Interviewer: An aspartate flanked by two glycines sits in a loop of our target, a fimbrial protein from Morganellaceae.

The target sequence is: MRLTFTGTADSTDITSLYKNNGTATNIAIQLQSGDGATPLGNSKVLTIPTNGQPLVSIPLRTRAFSSLGNGTSGTLSANITATITYL

The starting antibody Fv is: VH: QVQLVQSGPEVKKPGASVKVSCKASGYTITDHVLSWVRQAPGQGLEWLGWIDPEYGITNYAQKFQGRVTMTTDTSTSTASMELRSLRSDDTAVYYCARIITYDPDDDEDEDSYGNAPWGQGTLVTVSS VL: DIQMTQSPVSLSASVGDRVTITCRASQSEVDDVNWYQQKPGRAPKLLIYYTSNLATGGPSRFSGRGSETEFSLTISSLQPEDFATYYCQQSDAGQHTFGQGTKLEIK

Modelled complex:
Amino acid sequence: MRLTFTGTADSTDITSLYKNNGTATNIAIQLQSGDGATPLGNSKVLTIPTNGQPLVSIPLRTRAFSSLGNGTSGTLSANITATITYL
Amino acid sequence: QVQLVQSGPEVKKPGASVKVSCKASGYTITDHVLSWVRQAPGQGLEWLGWIDPEYGITNYAQKFQGRVTMTTDTSTSTASMELRSLRSDDTAVYYCARIITYDPDDDEDEDSYGNAPWGQGTLVTVSS
Amino acid sequence: DIQMTQSPVSLSASVGDRVTITCRASQSEVDDVNWYQQKPGRAPKLLIYYTSNLATGGPSRFSGRGSETEFSLTISSLQPEDFATYYCQQSDAGQHTFGQGTKLEIK
Repeated sequence: MRLTFTGTADSTDITSLYKNNGTATNIAIQLQSGDGATPLGNSKVLTIPTNGQPLVSIPLRTRAFSSLGNGTSGTLSANITATITYL
Repeated sequence: QVQLVQSGPEVKKPGASVKVSCKASGYTITDHVLSWVRQAPGQGLEWLGWIDPEYGITNYAQKFQGRVTMTTDTSTSTASMELRSLRSDDTAVYYCARIITYDPDDDEDEDSYGNAPWGQGTLVTVSS
Repeated sequence: DIQMTQSPVSLSASVGDRVTITCRASQSEVDDVNWYQQKPGRAPKLLIYYTSNLATGGPSRFSGRGSETEFSLTISSLQPEDFATYYCQQSDAGQHTFGQGTKLEIK
């Protein structure tokens, strides 16, 4: 089973960051795997072994991130789609 | 300085349980996911699972599902791993380790996202 | 279950040599691989995370690359302190799998 993540990338790191559509400036949104190790940027694919399990849980994390520094206070908003594809 | 300090060595009999603790200092324990890894004598590294201390969310390796429990006590900044129904092949050094987060900018955080400290290891010996 | 197969299992090399250790994933589309160095009697130390990023304080002679099923760690010019055992580790989907390790010895 595969999960593909898509959304509007942030220009400061198109592989790991999503653009903030909220009011905070110089701030982007990073989606991560549940362990925090893997950035889930635009077009990132996770391959998930099912191992015959009836329930598969996929924990995720998010954080605010400022690649250029000097992020401002404000709102954060991004839309990220996770698409499930069977192999 | 970020540190993970583990509890002392344990000697157990088959069928018993062991609880290994890992005390975090130099950072807020709820800010990072912790992993548990073991190494049998002369062998490689084997992952047991991780815990998100903020929400208590765990993910265990399939091999240990049903035998392992990971917990945190945020008031003491301490993570614990309990392994039940011990066998002789559970003899190993057990490590806690902070999971690293990818950071496109390495100067943002005092915790240094490019660093993932490990505890010193805890020898657990299971013998008759 | 995802398996990570390292090669070679052991390697002898001289100071100044260029060394490459490889790690093969049993499933395609793995691209979050870490590399660790471990010296005898010590805890592992992170060298490379997310396939190609050097850990803080890591020597610049270490580099990582790869995608899908094939990953490598390269040491561009071996130093005396680089003789250790090296492990790859996959962490996709929050599941972690280590390779068997590669022991690097001084010739």

How should we read what follows?

Designer: Every structure and binding outcome here is predicted, and none is measured. HC and LC mark the antibody's heavy and light chains, and numbering runs sequentially along each chain.

Interviewer: Round one is LC H96->Y, in CDR-L3. What happens?

Designer: The starting design has no reliable pose, so the histidine's partners are unknown. The variant ranks worse. It cannot be placed reliably either, leaving no contacts to explain why.

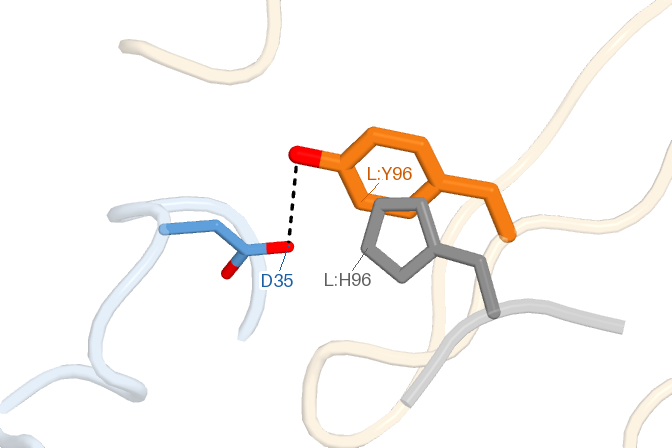
LC H96->Y near target D35, with the old side chain gray, the new one orange and target residues blue. In every panel, a dashed line is a polar contact in that particular model; the text counts only contacts that most of the models share.

Interviewer: What about HC D109->I / LC D92->N?

Designer: These remove acids from CDR-H3 and CDR-L3, neither with known partners. The pair scores below the start, and the pose stays uncertain.

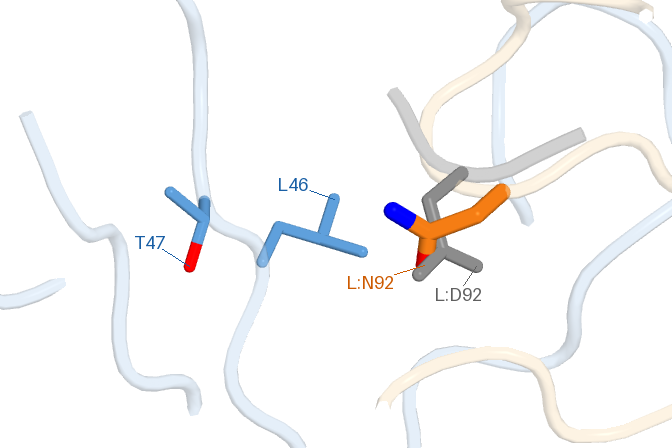
LC D92->N beside target L46 and T47.

Interviewer: And HC D109->I / HC D111->Q?

Designer: Both aspartates lie in CDR-H3, again without known contacts. Predicted binding is weaker. Trimming this loop's negative charge is not enough to settle a pose.

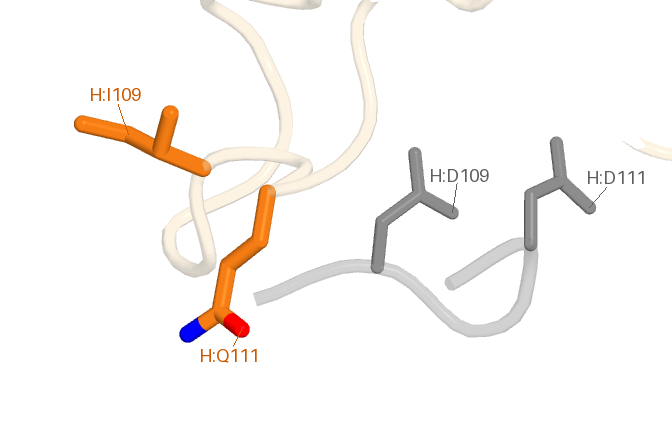
HC D109->I / HC D111->Q, with the old binder laid onto the new pose.

Interviewer: Next comes HC Y102->L / LC D32->Y.

Designer: The old residues, in CDR-H3 and CDR-L1, have no assignable partners. Predicted affinity rises sharply, making this the best design so far, and a pose emerges. HC L102 nestles against target Q32, A37, T38 and P39, while its backbone hydrogen-bonds to the target's G36 backbone and R63. LC Y32 rests on target T38, hydrogen-bonding to it and to the A37 backbone. The two plausibly grip the loop together, but neither can be credited alone.

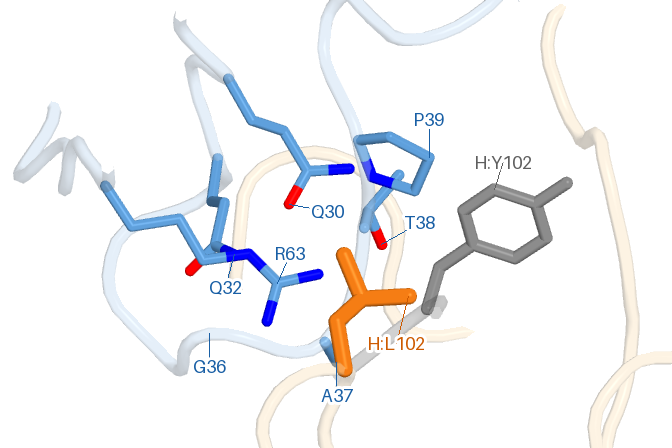
HC Y102->L among target Q32, G36, A37, T38, P39 and R63.

Interviewer: Building on that, what does HC W50->D / HC L102->H do?

Designer: The CDR-H2 tryptophan covers target G34, D35 and P59, and the leucine holds the contacts just described. The variant ranks far worse and has no dependable pose. Losing nonpolar surface and putting an acid near target D35 could both contribute.

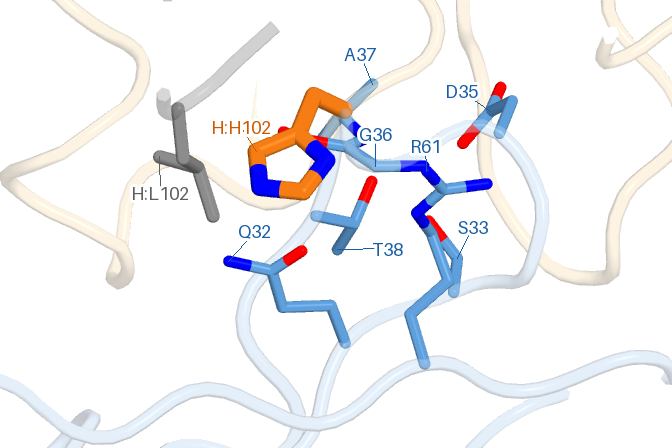
HC L102->H laid onto the earlier pose, near target Q32, G36, A37 and T38.

Interviewer: How about HC D111->Q / LC Q95->W?

Designer: The aspartate has no lasting contact, while the CDR-L3 glutamine lies against target P49. The pair outperforms the best design so far in silico, and both substitutions carry forward. LC W95 still meets target P49, and HC Q111 remains unengaged. A broad aromatic ring suits proline, so the tryptophan is the likelier cause, though it is not isolated.

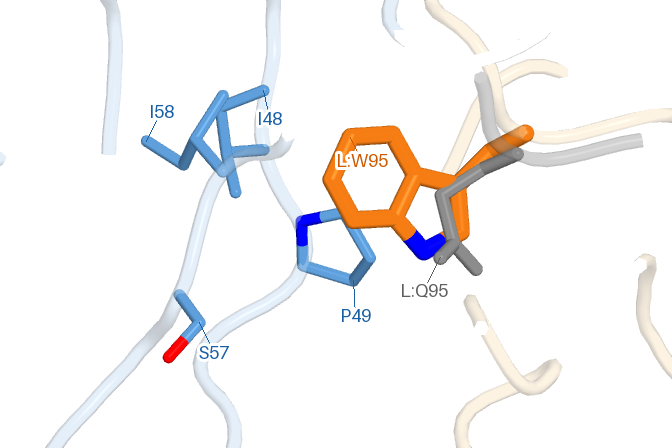
LC Q95->W near target I48, P49, S57 and I58.

Interviewer: What happens with LC Y50->F?

Designer: This CDR-L2 tyrosine leans on target A37 and hydrogen-bonds to its backbone. Predicted affinity falls. Phenylalanine only grazes A37, and although HC Q62 and HC P104 gain contacts, HC L102 loses its bond to target R63. The missing hydroxyl probably helps position the antibody.

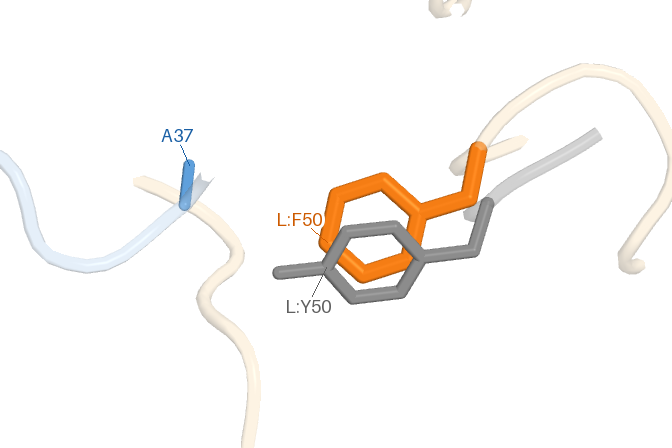
LC Y50->F beside target A37.

Interviewer: And HC I57->V / LC D92->N?

Designer: The CDR-H2 isoleucine sits on target P59, and the aspartate brushes target L46. This ranks worse. Valine keeps the P59 contact and asparagine bonds to the target's T47 backbone, but LC Q27 lets go of target T47, and LC E29 of target K44 and V45. The new bond may not repay those losses.

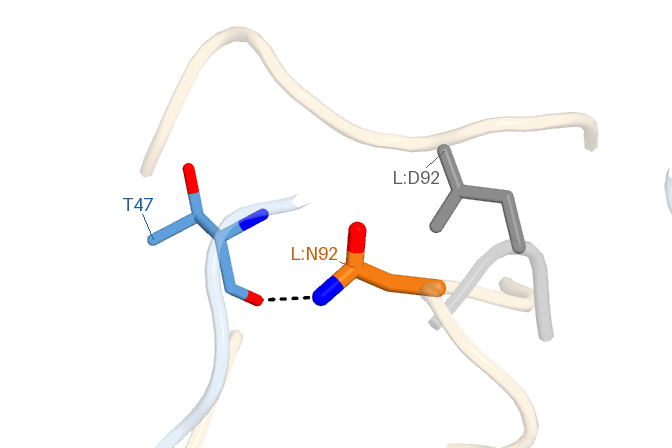
LC D92->N near target T47, with the old binder laid onto the new pose.

Interviewer: What does LC G94->A do?

Designer: This CDR-L3 glycine lightly touches target S33 and D35. With alanine, predicted binding is much weaker, and the pose becomes unreliable. Perhaps there is no room for a methyl group, or the loop needs a backbone shape that favors glycine.

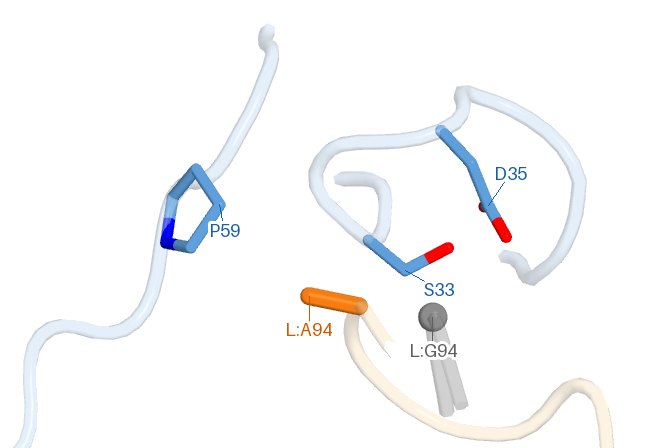
LC G94->A near target S33, D35 and P59.

Interviewer: What about LC D92->N alone?

Designer: Again the aspartate starts out just brushing target L46. The variant scores far below the best design so far. Asparagine lies against target T47 and bonds to its backbone, but LC E29 loses its bond to target K44, and LC Y32 its hold on target T38. Neutralizing this position appears to disturb CDR-L1.

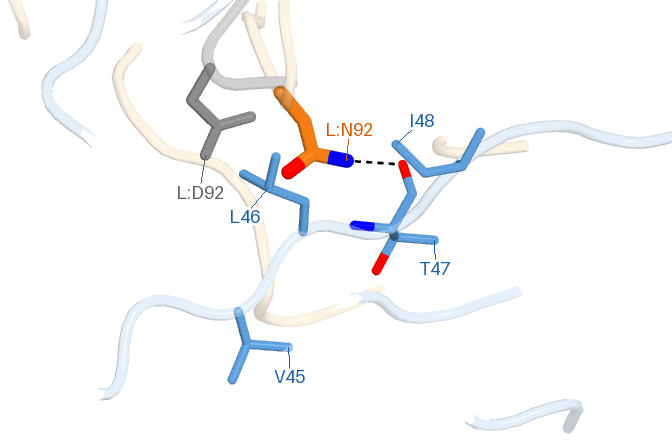
LC D92->N near target V45 through I48, with the old binder laid onto the new pose.

Interviewer: And LC Y50->R?

Designer: The tyrosine offers target A37 both a ring and a hydrogen bond. Predicted affinity falls steeply. Arginine finds no stable partner, LC Y32 releases target T38, and HC L102 leaves target Q32. Taken with phenylalanine, this suggests that the position needs a hydroxyl held on a rigid ring.

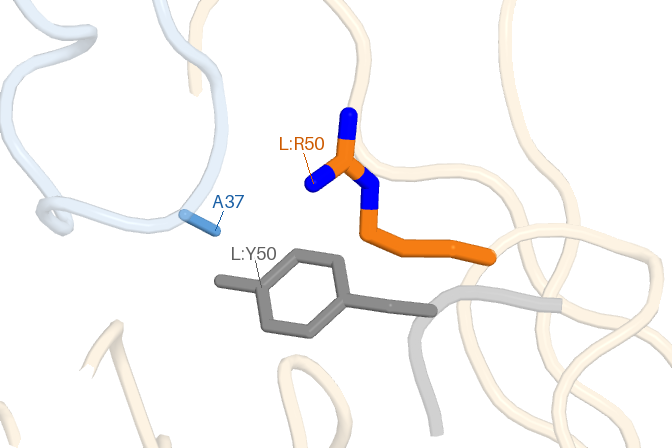
LC Y50->R beside target A37.

Interviewer: How does HC I100->Y / LC A93->T fare?

Designer: The CDR-H3 isoleucine skims target A37, and the CDR-L3 alanine rests on target L46. The pair underperforms badly in silico. Tyrosine only skims target G36 and A37, while threonine meets target L46 and T47. HC L102 comes off target A37 and T38, and LC Y32 loses its bond to T38. Added bulk at either position might displace them.

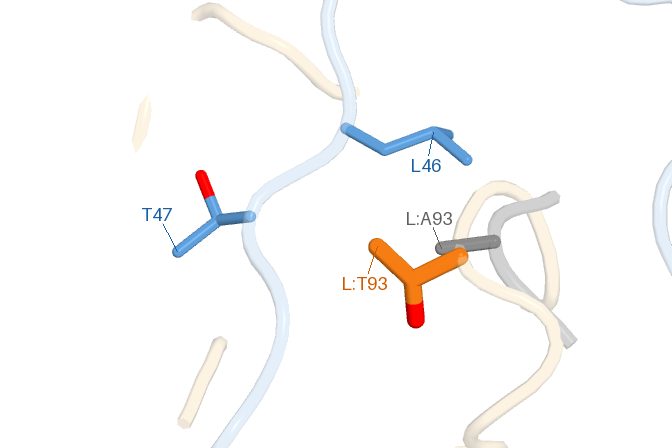
LC A93->T beside target L46 and T47.

Interviewer: And LC A93->N?

Designer: The alanine's only partner is target L46. This variant ranks better and becomes the best design so far. Asparagine keeps that contact and hydrogen-bonds to the target's T47 backbone. LC W95 also reaches target I58, though LC Q27 loses its bond to T47. An amide probably suits the exposed backbone of this strand.

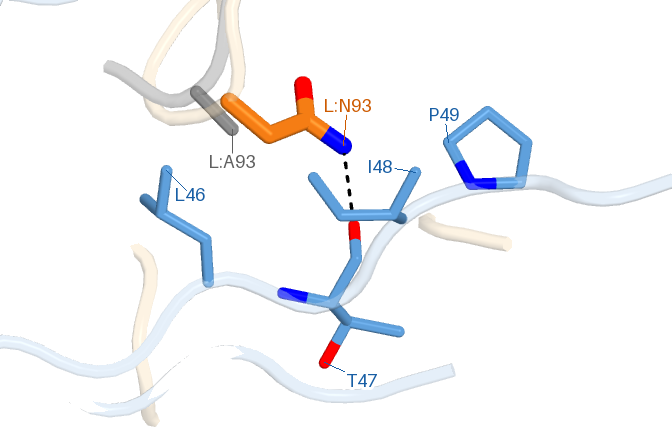
LC A93->N alongside target L46 through P49.

Interviewer: From there, what about LC S91->D / LC D92->K?

Designer: The CDR-L3 serine grazes target D35, A37 and T38, and LC D92 now forms a salt bridge with target K44. Predicted binding is far weaker, with no trustworthy pose. Repulsion is plausible at both positions, with an acid near D35 and a lysine facing K44.

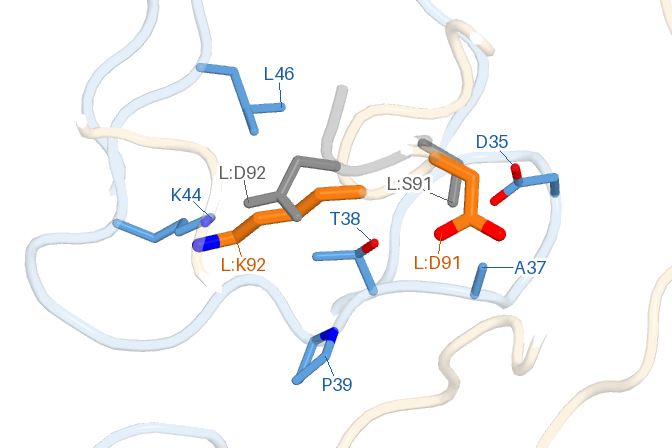
LC S91->D / LC D92->K laid onto the earlier pose, near target D35, T38 and K44.

Interviewer: What does LC S91->H give?

Designer: The serine has those same light contacts with the loop. The ranking is about level, so serine stays. Histidine presses on target A37 and hydrogen-bonds to target T38, and LC Y32 reaches target P39. The contacts do not explain why this brings no gain.

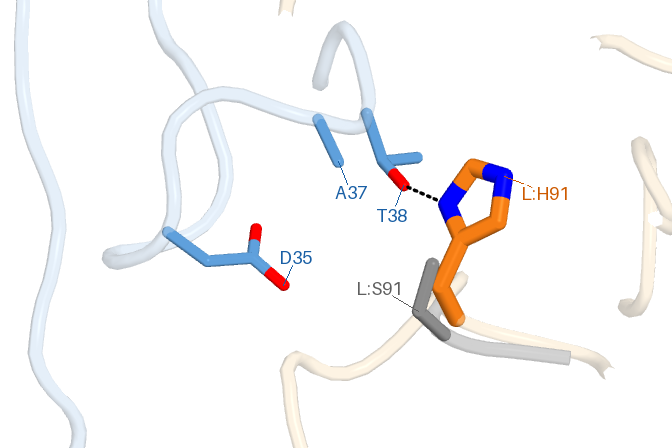
LC S91->H near target D35, A37 and T38.

Interviewer: And HC I57->V / LC E29->D?

Designer: The isoleucine rests on target P59. The CDR-L1 glutamate forms a salt bridge with target R2, touches V45, hydrogen-bonds to T47 and uses its backbone to bond to K44. Predicted affinity hardly moves, and neither substitution is kept. Valine retains P59, while the shorter aspartate trades the R2 bridge for a bond to the target's T47 backbone, perhaps an even exchange.

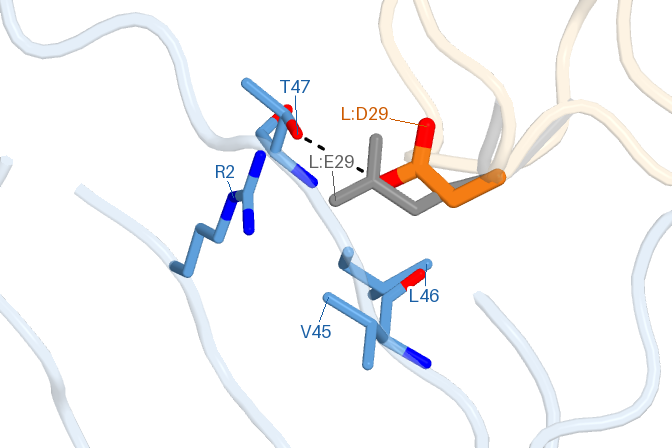
LC E29->D near target R2, V45, L46 and T47.

Interviewer: What about LC E29->D by itself?

Designer: The glutamate again spans target R2, K44, V45 and T47. The variant scores about the same and is not carried forward. Aspartate makes the same trade, while LC I2 and LC Q27 meet target T47 and LC D31 leans on target K44. Either acid seems to serve.

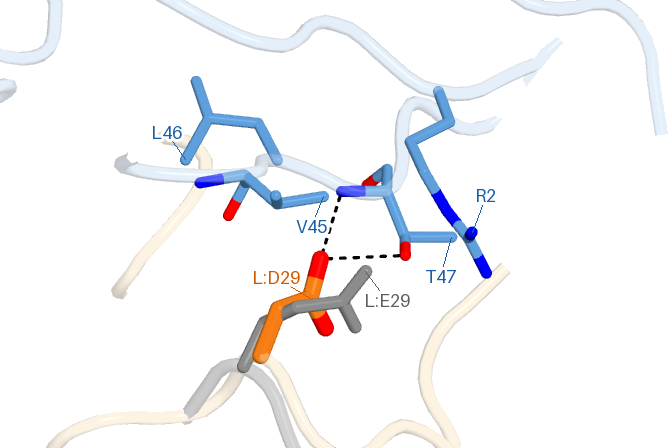
LC E29->D with target R2 and V45 through T47.

Interviewer: Which design is best overall?

Designer: The one carrying HC Y102->L / HC D111->Q / LC D32->Y / LC A93->N / LC Q95->W. It ranks far better than the start, with moderate confidence in its predicted interface.

Its sequence is: VH: QVQLVQSGPEVKKPGASVKVSCKASGYTITDHVLSWVRQAPGQGLEWLGWIDPEYGITNYAQKFQGRVTMTTDTSTSTASMELRSLRSDDTAVYYCARIITLDPDDDEDEQSYGNAPWGQGTLVTVSS VL: DIQMTQSPVSLSASVGDRVTITCRASQSEVDYVNWYQQKPGRAPKLLIYYTSNLATGGPSRFSGRGSETEFSLTISSLQPEDFATYYCQQSDNGWHTFGQGTKLEIK

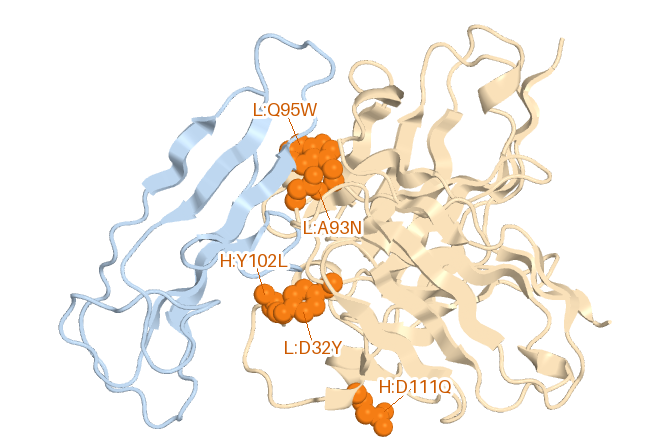
The final complex, with the target pale blue, the binder pale orange and side chains that differ from the start as orange spheres.

Interviewer: So what does this target want from a binder?

Designer: The predictions favor a close fit around the target's G34 to P39 loop. Leucine at HC 102 supplies nonpolar packing and backbone bonds, and tyrosine at LC 50 bonds to the target's A37 backbone. HC V33, W50 and I99 surround target D35, which hydrogen-bonds to LC H96. LC Y32 arrives together with the leucine, but its contacts are not evident in the final model, so its role is less certain.

Along the target's K44 to P49 stretch, they favor aspartate at LC 92 facing the lysine, asparagine at LC 93 for the strand backbone, and probably tryptophan at LC 95 against target I48, P49 and I58. Other acids complement the basic residues nearby: LC E29 pairs with target R2, LC D31 with target K44, and HC D52 with target R61. Aspartate at LC 29, histidine at LC 91 and valine at HC 57 appear tolerated.

They disfavor alanine at LC 94, phenylalanine or arginine at LC 50, asparagine at LC 92 and, in the starting design, tyrosine at LC 96. Paired substitutions also caution against placing like charges together or crowding the loop. A new hydrogen bond is best judged alongside the contacts it displaces.